The problem at this site was how to cover a patch of helical surface where hydrocarbon side chains lay close to charged and polar ones. Burying hydrocarbon is generally favorable, but burying a polar group is costly unless it finds a partner. The target was a nucleotidyltransferase domain protein from an unclassified Veillonella, and the binder was a nanobody (VHH), numbered here sequentially along its chain.

Target sequence: MKTLDEIRNLIAPVLELYHVKSAYLFGSYARGEATETSDVDLFVVFDNDSISLFEVGGLLETLKEVLQMDVDLLTDGNKLTKRFQENLYRDMIHIYGDIYGEQRYIS

Starting nanobody: QVQLQESGGGLVQSGGSLRLSCAASRNILSFGYLGWYRQAPGNQRELVASIFSGDTIIYVDSVKGRFTISRDIAENTVYLQMNSLNPEDTAVYYCKGIIRGSSGPTHYWGKGTQVTVSS

In silico complex, binder last:
Amino acid sequence: MKTLDEIRNLIAPVLELYHVKSAYLFGSYARGEATETSDVDLFVVFDNDSISLFEVGGLLETLKEVLQMDVDLLTDGNKLTKRFQENLYRDMIHIYGDIYGEQRYIS
Amino acid sequence: QVQLQESGGGLVQSGGSLRLSCAASRNILSFGYLGWYRQAPGNQRELVASIFSGDTIIYVDSVKGRFTISRDIAENTVYLQMNSLNPEDTAVYYCKGIIRGSSGPTHYWGKGTQVTVSS
Repeated sequence: MKTLDEIRNLIAPVLELYHVKSAYLFGSYARGEATETSDVDLFVVFDNDSISLFEVGGLLETLKEVLQMDVDLLTDGNKLTKRFQENLYRDMIHIYGDIYGEQRYIS
Repeated sequence: QVQLQESGGGLVQSGGSLRLSCAASRNILSFGYLGWYRQAPGNQRELVASIFSGDTIIYVDSVKGRFTISRDIAENTVYLQMNSLNPEDTAVYYCKGIIRGSSGPTHYWGKGTQVTVSS
């Protein structure tokens, strides 16, 4: 099990490589409920809408390799139920990138 | 067209050292990521060490303090210095590179070099 700071430090160069605009933890790590078997749940926002599934797959694989943990990766292109979106925005913790514009939408 | 070529593997006694080289067919600075991976028989390929274009270096815990990743821009090569080797380090070692082009990141793998550490 890793601390939030350890996760931030390990993923930051990967997120930069893939031009991720911003990223958030959600799930058990965001709620302070993580165990040694918990996945790292990440919500990422890209700079553009044209990112391919191969690029998302490459990002996911590199994150798993660097963290040596399972990762659930959610992007701003995923279709989510309204209830899931509400829970996500309530619980998520900012961990990477530009939060200036996105704080307007969250608050 | 992008090629990565590993060399420097071989047989070494426990406690010994080896230096692996990965020569790139493109300017080493065009890689946003360069990494060494290894695969022992019956196991999945695993990260060993990596270096990002911003000079961030990541090592997995099992090699920290024993292995060092570096690069030589003039020789267009990334290195893995492996010290204090033990039989559990026996594997095929692969070089991986990621180049971010206009259509996104592309991943490249070398063909691997065998490292065998005898007791």

All structures and changes in binding were computed, and none was confirmed by measurement. Each step tested a mutation on the parent, meaning the best design up to that point.

## Step 1: Y33F

With Y33F, the binder ranked above the parent in predicted binding, and the mutation was carried forward. Tyr33, in CDR1, had rested against the target's Leu17, whereas Phe33 only grazed it. Lighter contact did not explain the gain, though shedding a hydroxyl beside a hydrophobic residue may have made the ring easier to bury.

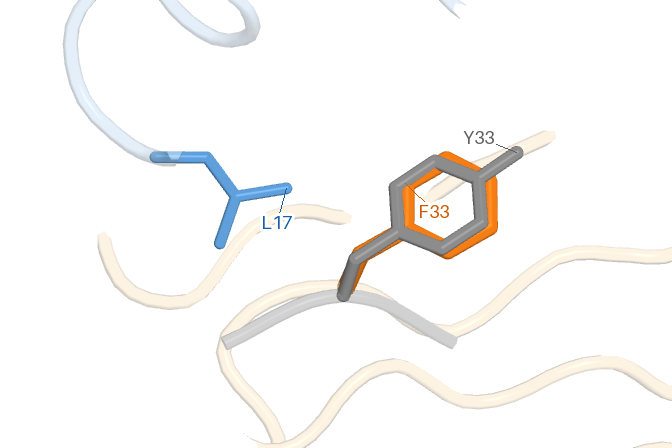
Y33F beside the target's Leu17, with the old side chain in gray, the new one in orange and target residues in blue. Throughout, dashed lines are the polar contacts of just the one model drawn; the discussion ignores those that don't recur across predictions.

## Step 2: R100K

With R100K in place, the binder was predicted to bind worse, and the parent stood. Arg100, in CDR3, had lain against the target's His19 and hydrogen-bonded to it. Lysine kept the packing but traded that bond for a salt bridge with the target's Glu55, which suggested that positive charge alone could not replace arginine's guanidinium group.

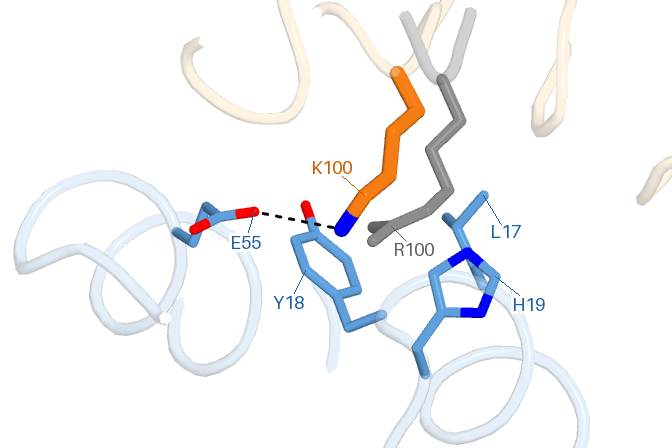
R100K with the target's Leu17, Tyr18, His19 and Glu55.

## Step 3: K96E

K96E appeared in the modelling to underperform the parent by a wide margin and was dropped. Lys96, in CDR3, had formed a salt bridge with the target's Glu65 in the starting design, though it made only glancing contact in this parent. The mutant could not be placed reliably on the target, plausibly because the two carboxylates repelled each other.

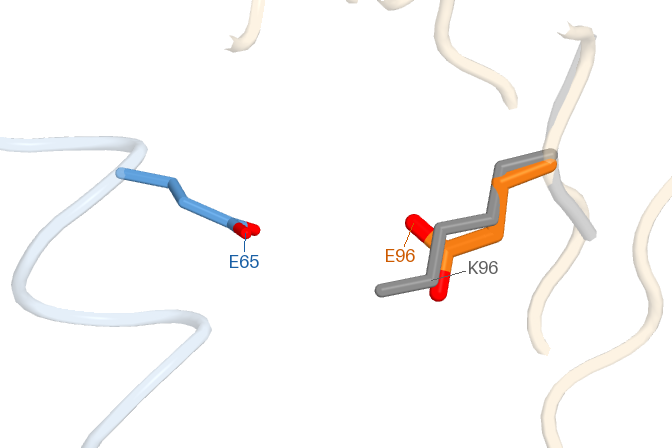
K96E near the target's Glu65.

## Step 4: F52V

With F52V, the binder ranked far below the parent in computed binding, so Phe52 stayed. This CDR2 ring had covered the target's Pro13 and Val14, and with valine no dependable binding arrangement emerged. Valine is also hydrophobic, but was probably too short to fill the same space.

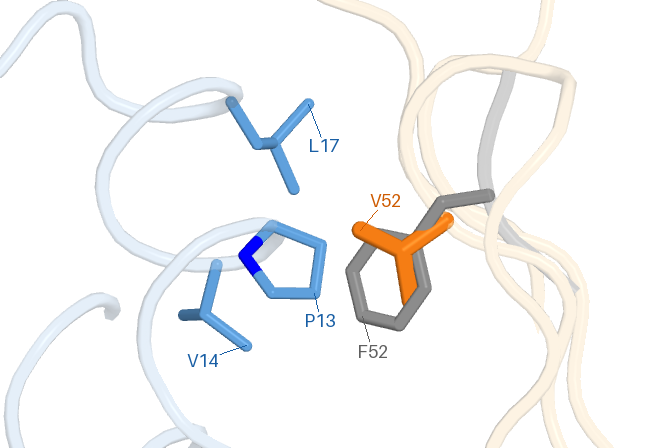
F52V with the target's Pro13, Val14 and Leu17.

## Step 5: R100Q

With R100Q in place, the binder was expected to bind worse, and the mutation was set aside. Glutamine hydrogen-bonded to the backbone of the target's Leu17 but gave up arginine's packing and hydrogen bond with His19. A shorter, neutral donor seemed an incomplete substitute.

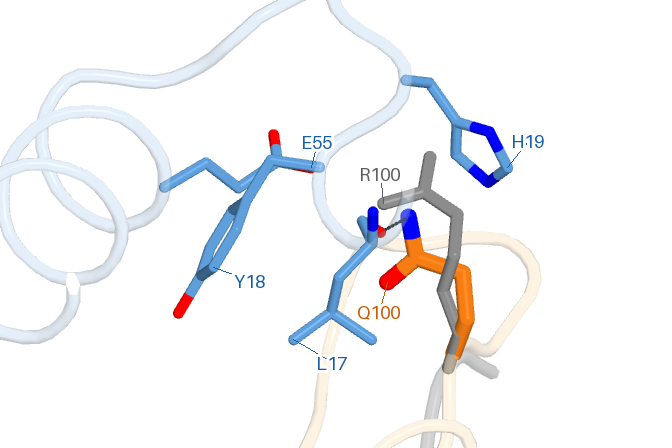
R100Q with the target's Leu17, Tyr18, His19 and Glu55.

## Step 6: R100L

R100L was predicted to fall far short of the parent and was not kept. Leucine could not reproduce the hydrogen bond from Arg100 to the target's His19, having no polar group in its side chain. The modelled complex was too uncertain to show what it did instead.

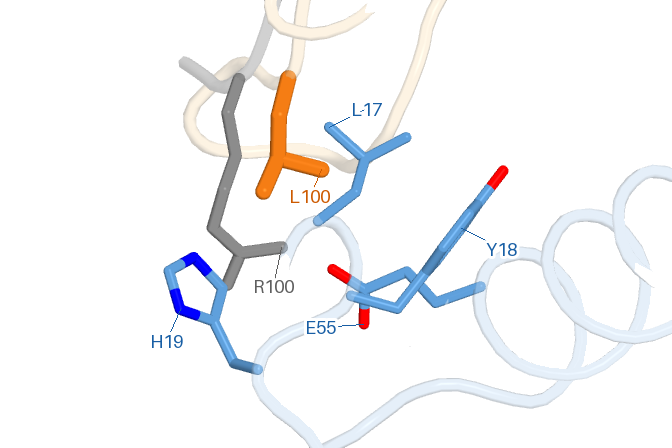
R100L with the target's Leu17, Tyr18, His19 and Glu55.

## Step 7: I57L

With I57L, the binder ranked alongside the parent in predicted binding, and Ile57 was retained. Neither side chain at this CDR2 position touched the target consistently, so swapping one isomer for the other probably left the interface much as it was.

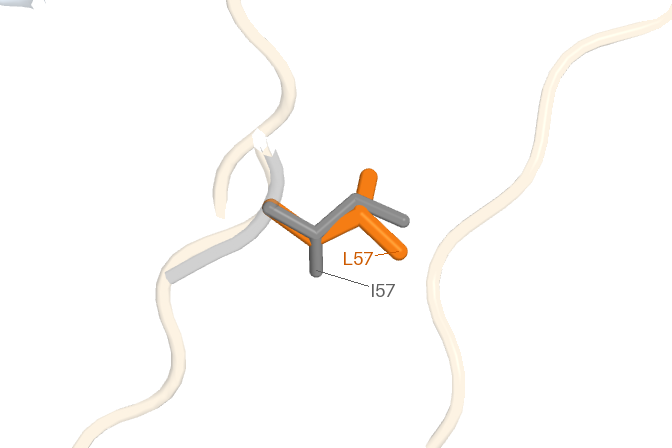
I57L, with no target residue close enough to be drawn.

## Step 8: P105L

With P105L in place, the binder was predicted to bind better and became the new parent. Pro105, in CDR3, had sat against the target's Tyr18 and Glu55. Leucine covered Leu17 and Tyr18, and its backbone hydrogen-bonded to Glu55, plausibly through the amide NH that proline lacks. These gains apparently outweighed the loss of the binder's Ile98 packing on Leu17 and its His107 hydrogen bond to Tyr18.

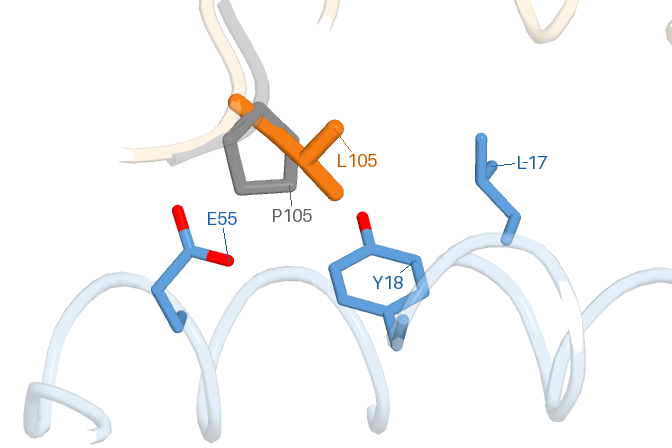
P105L with the target's Leu17, Tyr18 and Glu55.

## Step 9: R100L

Tested on the new parent, R100L appeared to underperform in the calculations and was discarded. Arg100 had by now added a hydrogen bond to the target's Leu17 backbone and a salt bridge with Glu55 to its His19 contacts. Leucine lay against Leu17 and His19 without any of the polar links, and the binder's Leu105 lost its packing on Leu17. Hydrophobic contact alone seemed insufficient here.

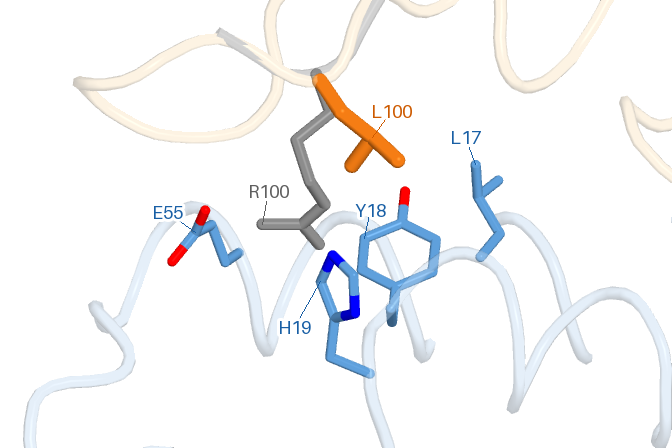
R100L in the Leu105 background, with the target's Leu17, Tyr18, His19 and Glu55.

## Step 10: T56Y

With T56Y, the binder ranked level with the parent in computed binding, so the mutation was not adopted. Tyrosine preserved this CDR2 position's contact with the target's Pro13 and added a hydrogen bond to the backbone of Asn9. That bond may have done little more than replace one to water.

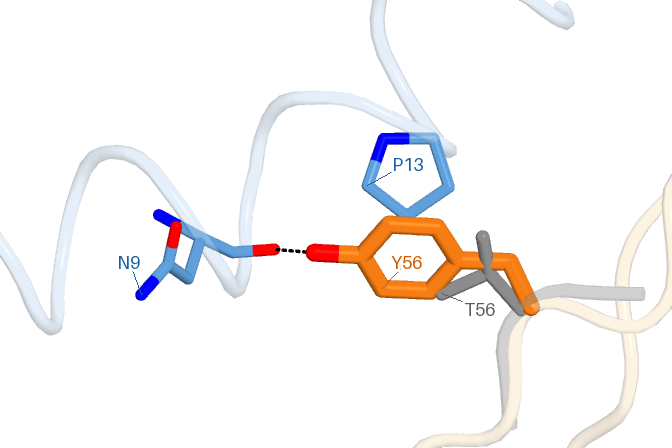
T56Y with the target's Asn9 and Pro13.

## Step 11: F52I

With F52I in place, the binder was expected to bind worse, and the parent was unchanged. In this parent Phe52 spanned the target's Pro13, Val14 and Leu17, but isoleucine failed to reach Leu17. The binder's Ser53 gained a hydrogen bond to the Pro13 backbone, which apparently did not make up for the ring's breadth.

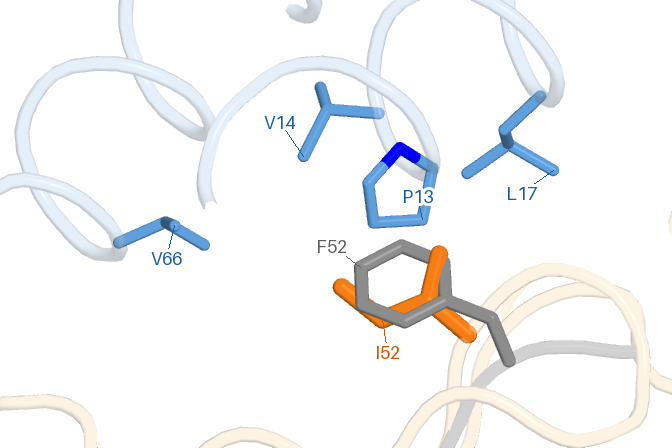
F52I with the target's Pro13, Val14, Leu17 and Val66.

## Step 12: I98M

I98M was predicted to outbind the parent and was carried forward. Ile98, in CDR3, had only brushed the target's Leu17 and Tyr18, and methionine was similarly light on these and on Thr62. Elsewhere, the binder's Phe33 settled onto Leu17, and its framework Asp61 formed a salt bridge with the target's Lys2. The benefit may have been indirect, with the flexible, unbranched side chain letting the binder seat better.

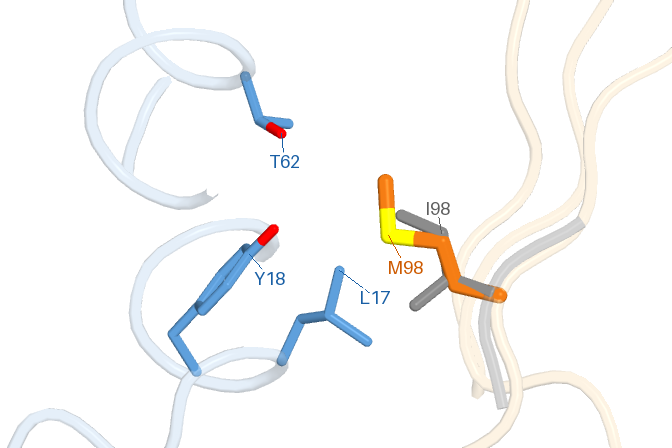
I98M with the target's Leu17, Tyr18 and Thr62.

## Step 13: L105A

With L105A, the binder ranked far below the parent in predicted binding, so Leu105 stayed. Alanine kept the backbone hydrogen bond to the target's Glu55 but no longer covered Leu17 or Tyr18, although the binder's Met98 came to rest on both. This suggested that the backbone bond was not enough without a substantial side chain.

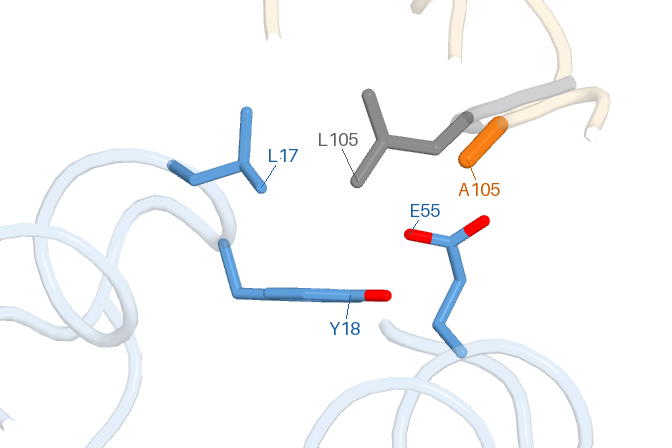
L105A with the target's Leu17, Tyr18 and Glu55.

## Step 14: L105W

With L105W in place, the binder was modelled as binding worse, and the mutation was dropped. Tryptophan reproduced leucine's contacts and added a hydrogen bond to the target's Leu17 backbone. The binder's Arg100, however, lost its own bond to that backbone and its packing on His19, so the bulky indole may have crowded it.

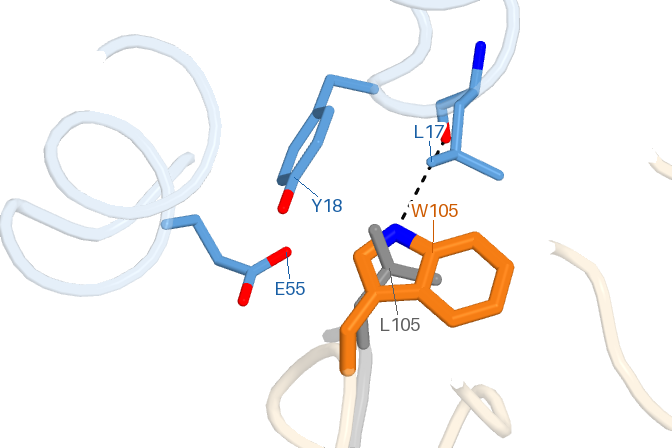
L105W with the target's Leu17, Tyr18 and Glu55.

## Step 15: L105H

L105H appeared to match the parent in predicted binding and did not replace it. Histidine kept leucine's contacts and added a hydrogen bond to the target's Leu17 backbone, along with packing and a further hydrogen bond at Glu55. The binder's Met98 also settled on Leu17. These gains seemed to be offset by the binder losing its Arg100 links to the Leu17 backbone and Glu55, and its Asp61 salt bridge with Lys2.

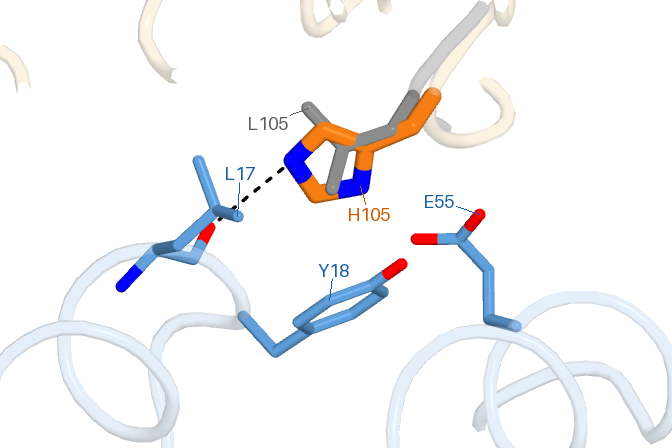
L105H with the target's Leu17, Tyr18 and Glu55.

## Step 16: F52S

With F52S, the binder ranked far below the parent in computed binding, and the phenylalanine was kept. The calculations gave no trustworthy complex. Small, polar serine presumably could not cover the target's Pro13, Val14 and Leu17 as the ring had.

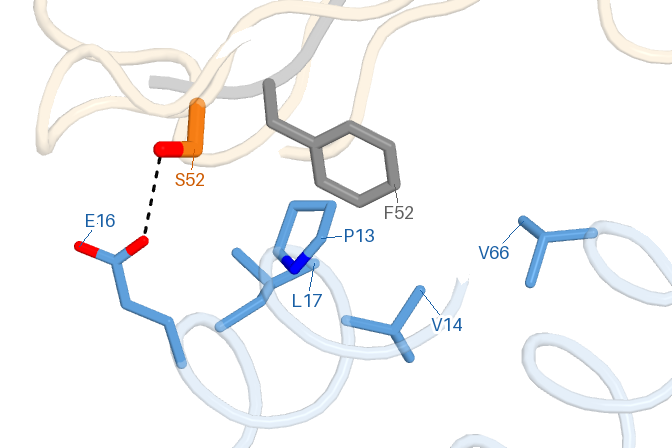
F52S with the target's Pro13, Val14, Glu16, Leu17 and Val66.

## Step 17: G32A

With G32A in place, the binder was predicted to bind about the same, and the parent stood. Glycine and alanine alike only skimmed the target's Leu17 from CDR1. The salt bridge from the binder's Arg100 to the target's Glu55 disappeared, hinting that it was not essential by itself.

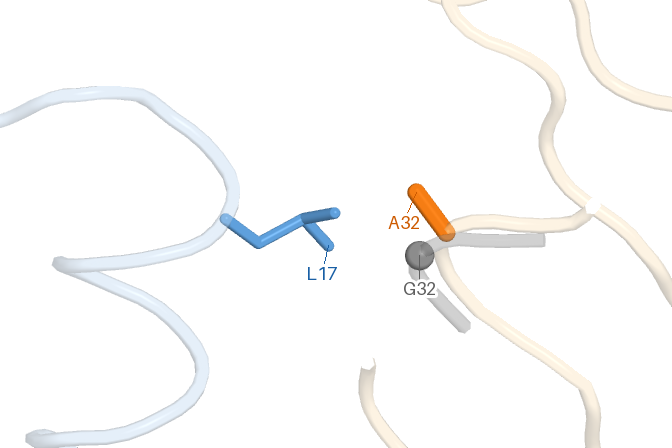
G32A beside the target's Leu17.

## Step 18: L105R

L105R was predicted to underperform the parent severely and was not kept. Arginine retained the contact with the target's Tyr18 and the backbone bond to Glu55, but lost leucine's packing on Leu17. It lay against Glu55, formed a salt bridge with it and hydrogen-bonded to the Leu17 backbone, while the binder's Arg100 lost both of those polar links. The two arginines probably competed for partners, at the cost of hydrophobic cover.

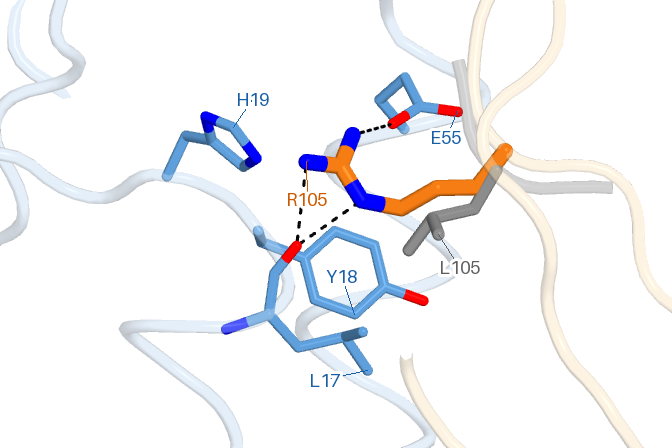
L105R with the target's Leu17, Tyr18, His19 and Glu55.

## The resulting design

The best design overall was Y33F/I98M/P105L, reached at step 12. It ranked far above the starting nanobody in predicted binding, and its interface was modelled with confidence.

Final sequence: QVQLQESGGGLVQSGGSLRLSCAASRNILSFGFLGWYRQAPGNQRELVASIFSGDTIIYVDSVKGRFTISRDIAENTVYLQMNSLNPEDTAVYYCKGMIRGSSGLTHYWGKGTQVTVSS

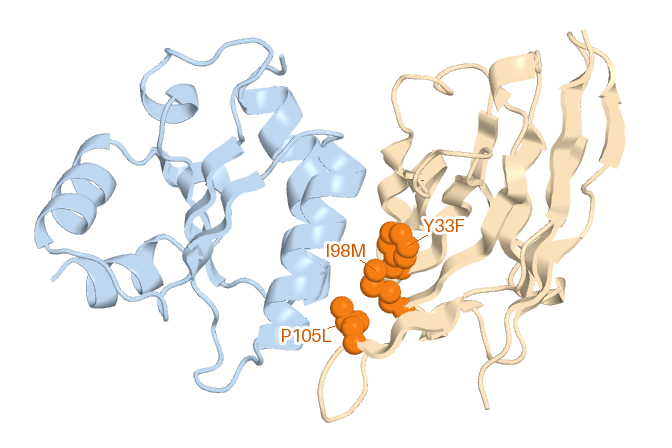
The whole final complex, with the target in pale blue, the binder in pale orange and the side chains that differ from the start as orange spheres.

## What the target wanted

The predictions favored broad cover of the target's Pro13, Val14, Leu17 and Tyr18. Binder position 52 needed the large ring of phenylalanine, and every smaller replacement fared worse. Position 33 did better with phenylalanine than tyrosine, and position 98 with methionine than isoleucine, perhaps indirectly. Position 105 suited a medium-sized side chain covering both Leu17 and Tyr18, with a backbone able to bond to Glu55. Leucine served, and histidine did about as well.

Beside the target's His19 and Glu55, the predictions favored arginine at binder position 100 over lysine, glutamine or leucine, probably for its combination of reach and hydrogen bonding. The rest of the interface was not varied: the binder's Ile58 met the target's Leu10 and Val66, and framework residues Tyr37, Leu47, Val60 and Asp61 engaged the target's Glu65, Val66, Gln68 and Lys2. The mutations tried at binder positions 32, 56 and 57 made little difference.

The changes to avoid were shrinking position 52, replacing Arg100, putting glutamate at 96 near the target's Glu65, and using alanine, tryptophan or arginine at 105. An added hydrogen bond or salt bridge did not reliably improve predicted binding, especially when it displaced a neighbor's contacts.